# Mutating a nanobody against a Variovorax response regulator

The target is a response regulator transcription factor from an unclassified Variovorax.

Target sequence, possibly a single domain of the protein: MSPSDLTVFVIDDDAAIRSSMERLIRSVGWRVESFASADAFLERLPVAGTCCLLLDVQLPGTTGVALQDLMCEQEWELPVVFLTGQGDVPTCAASMKKGAVDFLLKPVDDELLIGALRRGLERDVARREREAHRHGLQAHLDSLSPRERQVMDGVLCGRLNKQIASDMEISEKTVKVHRGRVMEKMGVRSVAELVSLCGADLVARASAAKRESAPAD

Starting nanobody, numbered sequentially along the chain: EVQLVESGGGLVQAGGSLRLSCAASGFTVGSYWMYWYRQAPGKEREWVAAIRKDGSTDYADSVKGRFTISRDNSKNTVYLQMNSLKPEDTAVYYCNVLLKGPDGLVYLYWGQGTQVTVSS

All structures here are computed rather than measured, as is every verdict on whether a mutation strengthens, weakens or maintains binding.

## Step 1: Arg52→Leu

Arg52→Leu, in the binder's CDR2, scores below the parent sequence, which for now is the starting nanobody. Arginine forms a salt bridge with target Asp69, whereas the shorter, uncharged leucine finds no lasting partner. Binder Trp33 and Lys53 also lose their hydrogen bonds to target Glu73, suggesting that in this parent Arg52 helps position its neighbors.

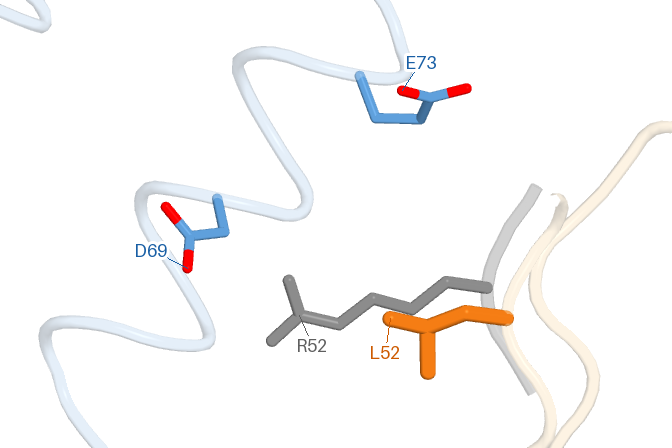
Arg52→Leu, with the old side chain in gray, the new one in orange, and target Asp69 and Glu73 in blue. Throughout, dashed lines are the polar contacts of just the one model drawn; some don't hold up in repeat predictions, and the text doesn't count them.

## Step 2: Tyr32→Phe and Lys53→Glu

With Tyr32→Phe in CDR1 and Lys53→Glu in CDR2, predicted affinity is far lower. In the parent sequence, Tyr32 rests against target Gln74, while Lys53 lies along target Glu73 and hydrogen-bonds to its backbone. The mutant cannot be placed reliably on the target. Repulsion between the two glutamates is plausible, but its effect cannot be separated from the loss of the tyrosine hydroxyl.

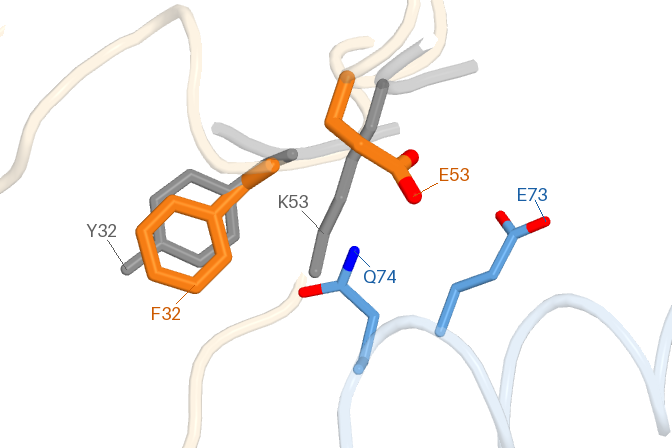
Lys53→Glu and Tyr32→Phe, with target Glu73 and Gln74.

## Step 3: Arg52→Ala

The CDR2 mutation Arg52→Ala scores far below the parent sequence. The salt bridge to target Asp69 disappears, as does the hydrogen bond from binder Trp33 to target Glu73. Framework residues Tyr37 and Trp47 also lose their packing against target Asp39 and Gly61, so removing most of this side chain may shift how the whole nanobody sits.

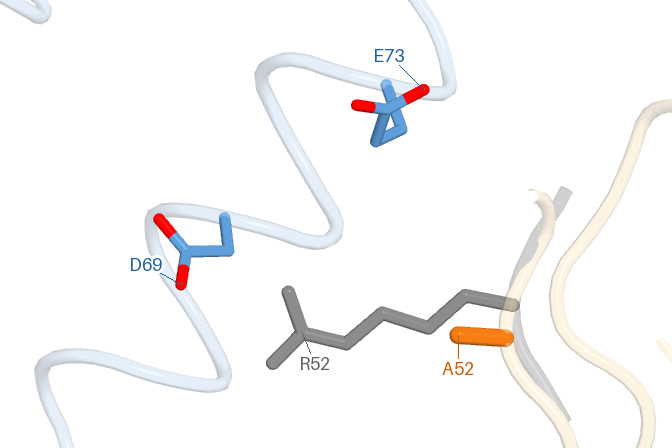
Arg52→Ala, with target Asp69 and Glu73.

## Step 4: Leu105→Phe and Tyr107→Leu

Pairing Leu105→Phe with Tyr107→Leu in CDR3 gives a much lower predicted affinity. Both original residues lean on target Pro46, and Leu105 also reaches target Ala48. No dependable complex emerges for the mutant. Both replacements are hydrophobic, which hints that this target loop needs a particular shape as well as a nonpolar surface.

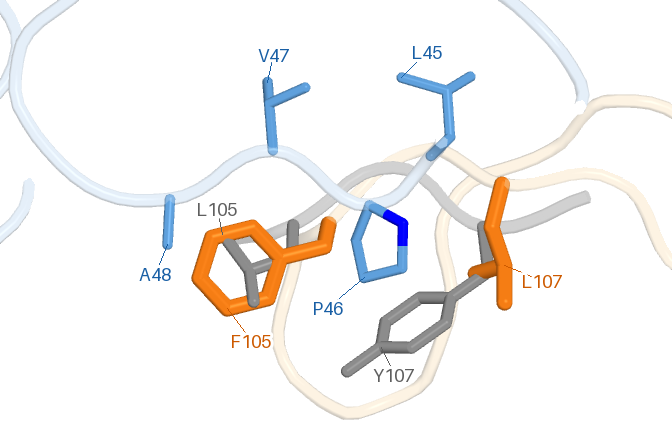
Leu105→Phe and Tyr107→Leu, with target Leu45, Pro46, Val47 and Ala48.

## Step 5: Val106→Ile and Tyr107→Arg

A design carrying Val106→Ile and Tyr107→Arg in CDR3 scores below the parent sequence. Each position keeps its target partner, Trp76 for 106 and Pro46 for 107, but binder Lys100 loses its hydrogen bond to the backbone of target Glu75. Either mutation might have nudged the loop.

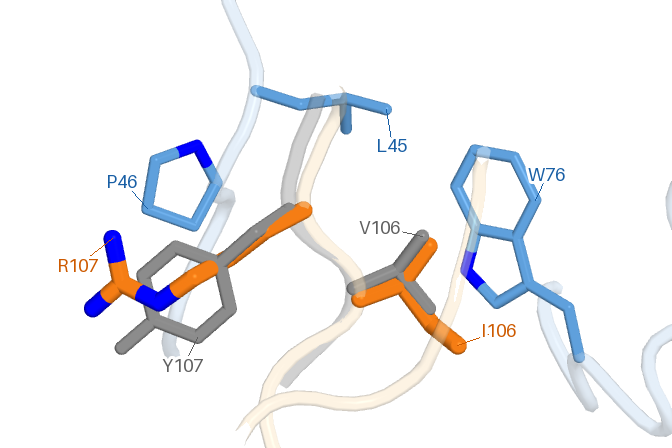
Val106→Ile and Tyr107→Arg, with target Leu45, Pro46 and Trp76.

## Step 6: Lys53→Ala and Leu108→Glu

Predicted affinity is far lower with Lys53→Ala in CDR2 and Leu108→Glu in CDR3. Alanine removes the side chain that lies against target Glu73. Glutamate puts a negative charge where leucine nestles against target Leu42 and Glu43, a likely mismatch for one greasy and one acidic neighbor. The mutant's placement is too uncertain to show which matters more.

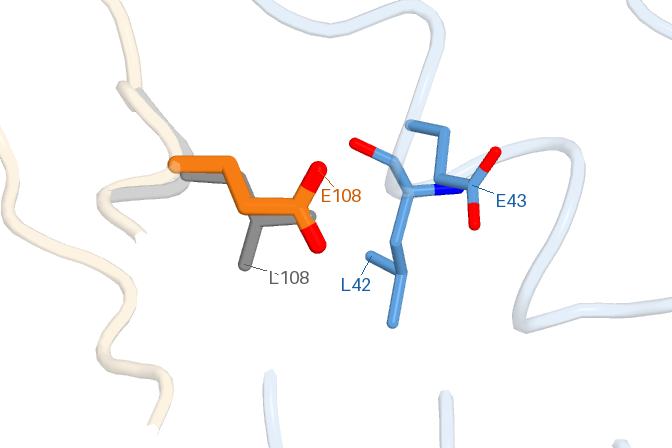
Leu108→Glu, with target Leu42 and Glu43.

## Step 7: Trp33→Arg and Asp58→Tyr

Together, Trp33→Arg in CDR1 and Asp58→Tyr in CDR2 score above the parent sequence, and both are carried forward. Tryptophan covers target Asp69, Leu70 and Glu73, hydrogen-bonding to the last. Arginine still lies against Leu70 and Glu73 and forms salt bridges with both acids, a good chemical match for this acidic helix. Binder Lys53 and Leu98 gain backbone hydrogen bonds to target Glu73 and Gln74, respectively, though some packing elsewhere is lost.

Binder position 58 makes no persistent contact before or after. Arg33 is the more visible explanation, but removing a negative charge from a binder facing an acidic surface could also help.

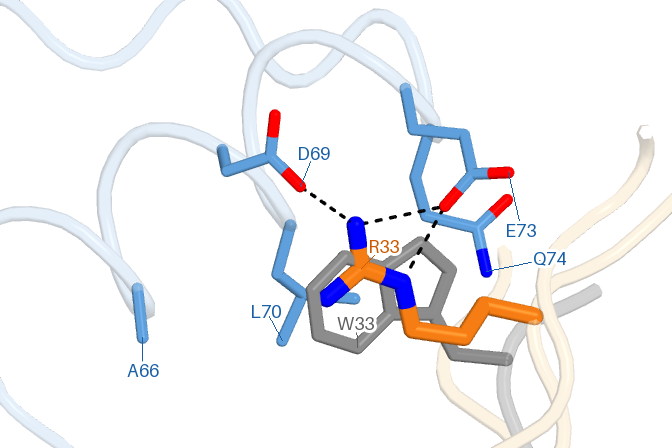
Trp33→Arg, with target Ala66, Asp69, Leu70, Glu73 and Gln74.

## Step 8: Arg33→Tyr

Arg33→Tyr scores far below the new parent sequence. Tyrosine keeps only the contact with target Leu70. The salt bridges vanish, along with the backbone hydrogen bonds just gained. Both tryptophan and arginine give target Glu73 a polar partner and tyrosine does not, so nonpolar contact alone appears insufficient at this CDR1 position.

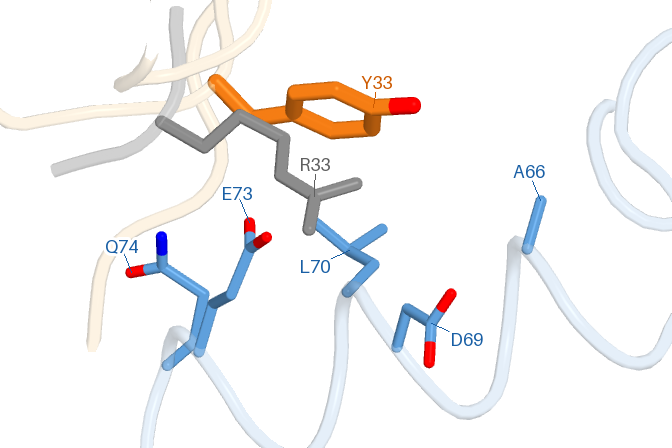
Arg33→Tyr, with target Asp69, Leu70 and Glu73.

## Step 9: Leu98→Val and Leu108→Pro

The CDR3 pair Leu98→Val and Leu108→Pro lowers predicted affinity. Valine keeps the backbone hydrogen bond to target Gln74 but gives up leucine's packing against target Leu70, Gln74 and Trp76. At 108, proline meets target Leu45 instead of Leu42 and Glu43. Binder Arg33 also loses its salt bridge to target Asp69. This step alone cannot divide the cost between the mutations.

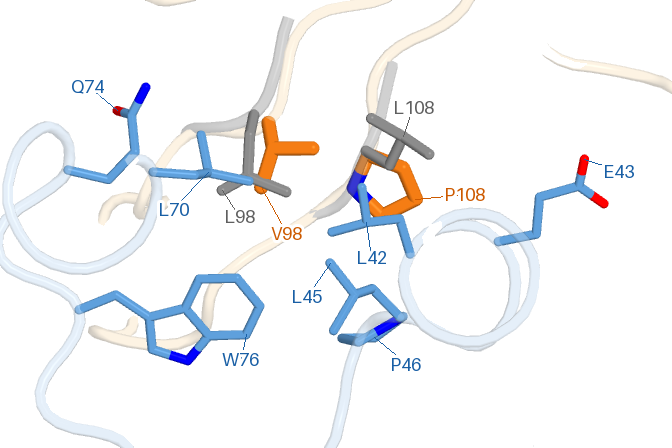
Leu98→Val and Leu108→Pro, with target Leu42, Glu43, Leu45, Leu70, Gln74 and Trp76.

## Step 10: Leu108→Pro

On its own, Leu108→Pro scores far below the parent sequence. Leucine fits against target Leu42 and Glu43, while the proline variant has no trustworthy docked arrangement. Proline restricts the backbone and lacks an amide hydrogen, so it may distort the end of CDR3. The loss is larger than in step 9, suggesting that Val98 softens the damage there.

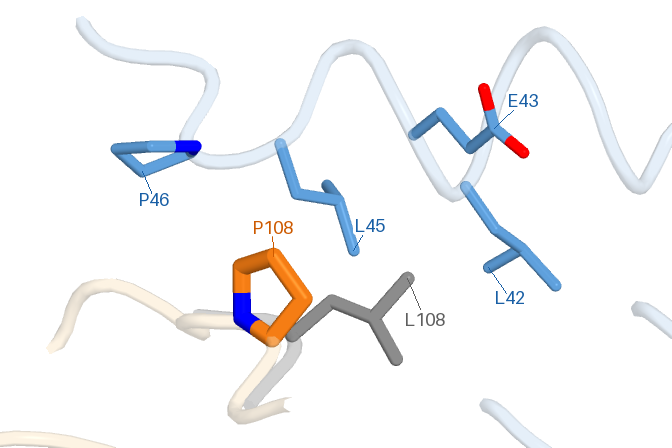
Leu108→Pro, with target Leu42, Glu43, Leu45 and Pro46.

## Step 11: Tyr35→Val

Tyr35→Val in CDR1 yields a lower predicted affinity. Tyrosine only grazes target Leu70, and valine makes no stable contact. The larger change is next door, where binder Arg33 loses its salt bridges to target Asp69 and Glu73. In this parent, the ring may help hold the arginine toward those acids, and a new contact between binder Leu98 and target Leu42 apparently does not compensate.

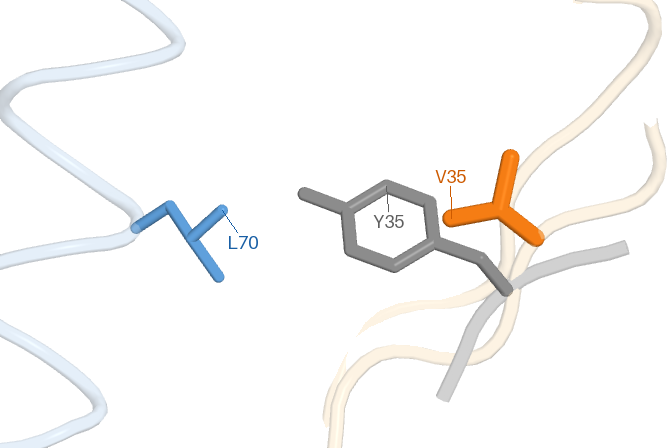
Tyr35→Val, with target Leu70.

## Step 12: Tyr107→Lys

With Tyr107→Lys in CDR3, the design scores far below the parent sequence. Tyrosine sits against target Pro46, and the lysine variant cannot be positioned with confidence. Aromatic faces pair well with proline rings, and a flexible, charged chain is probably a poor substitute. The leucine and arginine variants fit this reading, although each comes with another mutation.

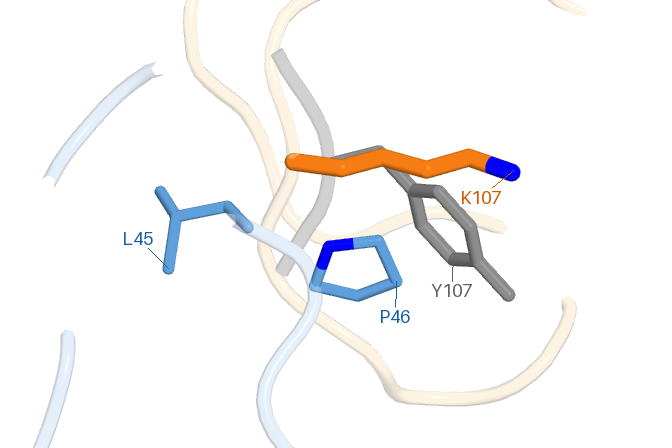
Tyr107→Lys, with target Leu45 and Pro46.

## Step 13: Leu105→Gln

Leu105→Gln in CDR3 makes predicted affinity much lower. Leucine fits closely against target Pro46 and Ala48, whereas glutamine merely brushes the stretch from Pro46 to Ala48. Binder Arg52 and Leu98 also lose packing against target Glu73 and Gln74. A polar amide seems ill suited to this nonpolar loop.

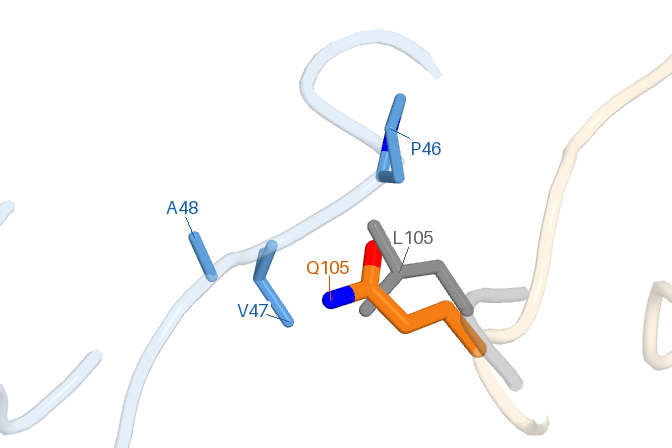
Leu105→Gln, with target Pro46, Val47 and Ala48.

## Step 14: Tyr32→Gln and Leu98→Val

Combining Tyr32→Gln in CDR1 with Leu98→Val in CDR3 gives a higher predicted affinity, and both join the parent sequence. Where tyrosine simply rests on target Gln74, glutamine's amide hydrogen-bonds to it. The smaller Val98 stops packing against target Gln74 and Trp76 but keeps the Leu70 contact and the backbone hydrogen bond to Gln74. Binder Lys100 adds its own backbone hydrogen bond to that glutamine.

This network may outweigh the losses, which include the salt bridge from binder Arg33 to target Asp69. Neither mutation is tested alone, so the credit belongs to the pair.

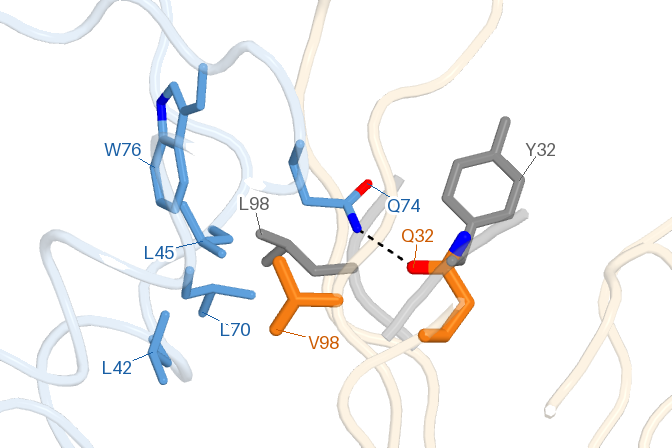
Leu98→Val and Tyr32→Gln, with target Leu70, Gln74 and Trp76.

## Step 15: Arg33→Asn and Val98→Phe

Arg33→Asn in CDR1 with Val98→Phe in CDR3 scores far below the parent sequence. The short, neutral asparagine loses the salt bridge to target Glu73 and hardly reaches the surface. Phenylalanine spreads across target Leu42, Leu45, Leu70, Gln74 and Trp76, yet binder positions 32 and 98 lose their hydrogen bonds to Gln74, and binder Arg52 loses its salt bridge. Broader packing seems to come at the expense of polar contacts, though either mutation could be responsible.

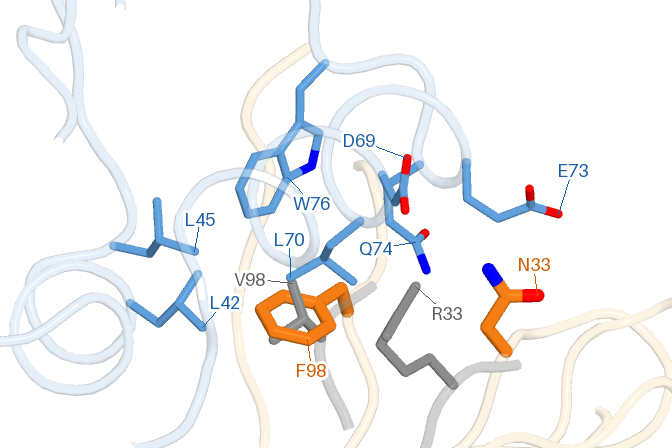
Val98→Phe and Arg33→Asn, with target Leu42, Leu45, Leu70, Glu73, Gln74 and Trp76.

## Step 16: Tyr35→Val

Made on the current parent sequence, Tyr35→Val scores above it and is kept. Tyrosine only skims target Thr62 and valine has no lasting contact, so the effect is probably indirect. Binder Arg33 trades its salt bridge with target Glu73 for a hydrogen bond to Thr62, while binder Trp47 and Arg52 gain packing against target Asp39 and Asp69.

The same mutation lowers predicted affinity in step 11. With Gln32 and Val98 present, Arg33 has already let go of target Asp69, and a smaller neighbor may now allow it to settle elsewhere.

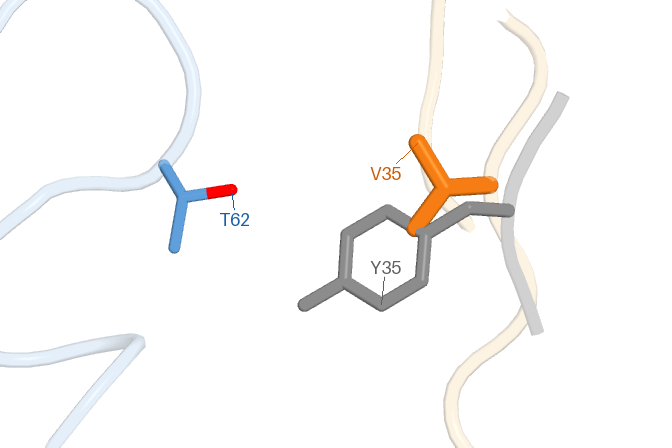
Tyr35→Val, with target Thr62.

## Step 17: Arg33→Tyr and Val98→Leu

Predicted affinity is far lower after Arg33→Tyr in CDR1 and Val98→Leu in CDR3. Leucine touches target Leu42 and Leu70 just as valine does, while tyrosine retains Leu70 but loses target Thr62. Binder Lys100 loses its backbone hydrogen bond to target Gln74, and binder Asp54 comes close to the similarly charged target Glu73. Step 8 makes tyrosine the likelier cause, although that test uses a different parent.

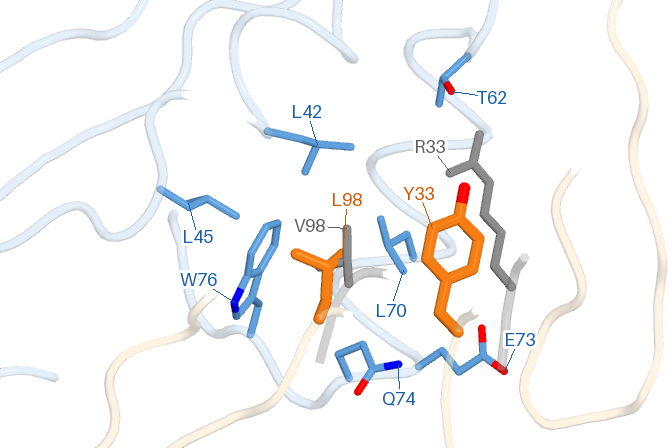
Val98→Leu and Arg33→Tyr, with target Leu42, Thr62, Leu70, Glu73 and Gln74.

## Step 18: Arg52→Glu

Arg52→Glu in CDR2 scores about level with the parent sequence and is not adopted. The salt bridge and packing with target Asp69 give way to a faint touch on target Ala66. The contacts do not explain why reversing the charge costs so little. Given steps 1 and 3, the remodelled interface may depend less on Arg52 than the starting one does.

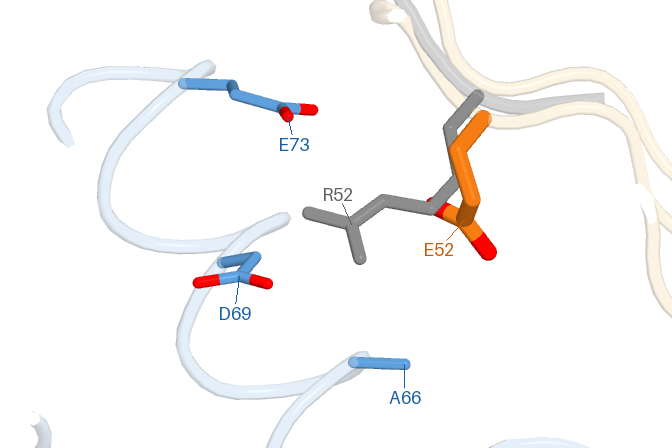
Arg52→Glu, with target Ala66, Asp69 and Glu73.

## The resulting nanobody

The best design is the one from step 16, carrying Tyr32→Gln, Trp33→Arg, Tyr35→Val, Asp58→Tyr and Leu98→Val. It scores far above the starting nanobody, and its interface is predicted with confidence.

Final sequence: EVQLVESGGGLVQAGGSLRLSCAASGFTVGSQRMVWYRQAPGKEREWVAAIRKDGSTYYADSVKGRFTISRDNSKNTVYLQMNSLKPEDTAVYYCNVVLKGPDGLVYLYWGQGTQVTVSS

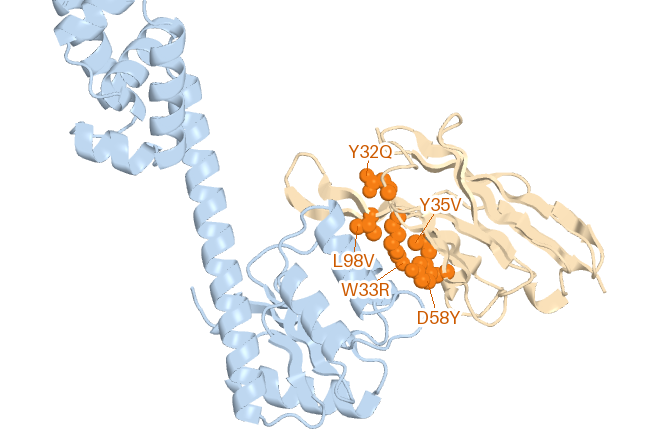
The whole final complex, with the target in pale blue, the binder in pale orange and the side chains that differ from the start as orange spheres.

## What this target wants from a binder

Along the target helix spanning Asp69 to Gln74, the predictions favor well-placed polar groups. Arginine is preferred at binder position 33, where it finally lies over target Leu70 and hydrogen-bonds to nearby Thr62. Binder Gln32 and Val98 are favored as a pair: the glutamine and the backbone at binder Lys100 bond to target Gln74, while the compact valine covers target Leu42 and Leu70.

Elsewhere, the predictions favor keeping CDR3's nonpolar and aromatic side chains: Leu105 and Tyr107 on target Pro46, Val106 on target Trp76, and Leu108 on target Leu42 and Glu43. The binder's framework, never mutated here, adds Tyr37 on target Asp39, Trp47 on target Asp39 and Gly61, and Trp110 on target Glu43.

In the binder, the predictions argue against tyrosine at 33, glutamine at 105, lysine at 107 and proline at 108. Glutamate at 53 or 108, asparagine at 33 and phenylalanine at 98 are also suspect, though seen only in pairs. Other preferences depend on context: Arg52 matters in the starting interface but can give way to glutamate in the final one, and Val35 is favored only once Gln32 and Val98 are in place.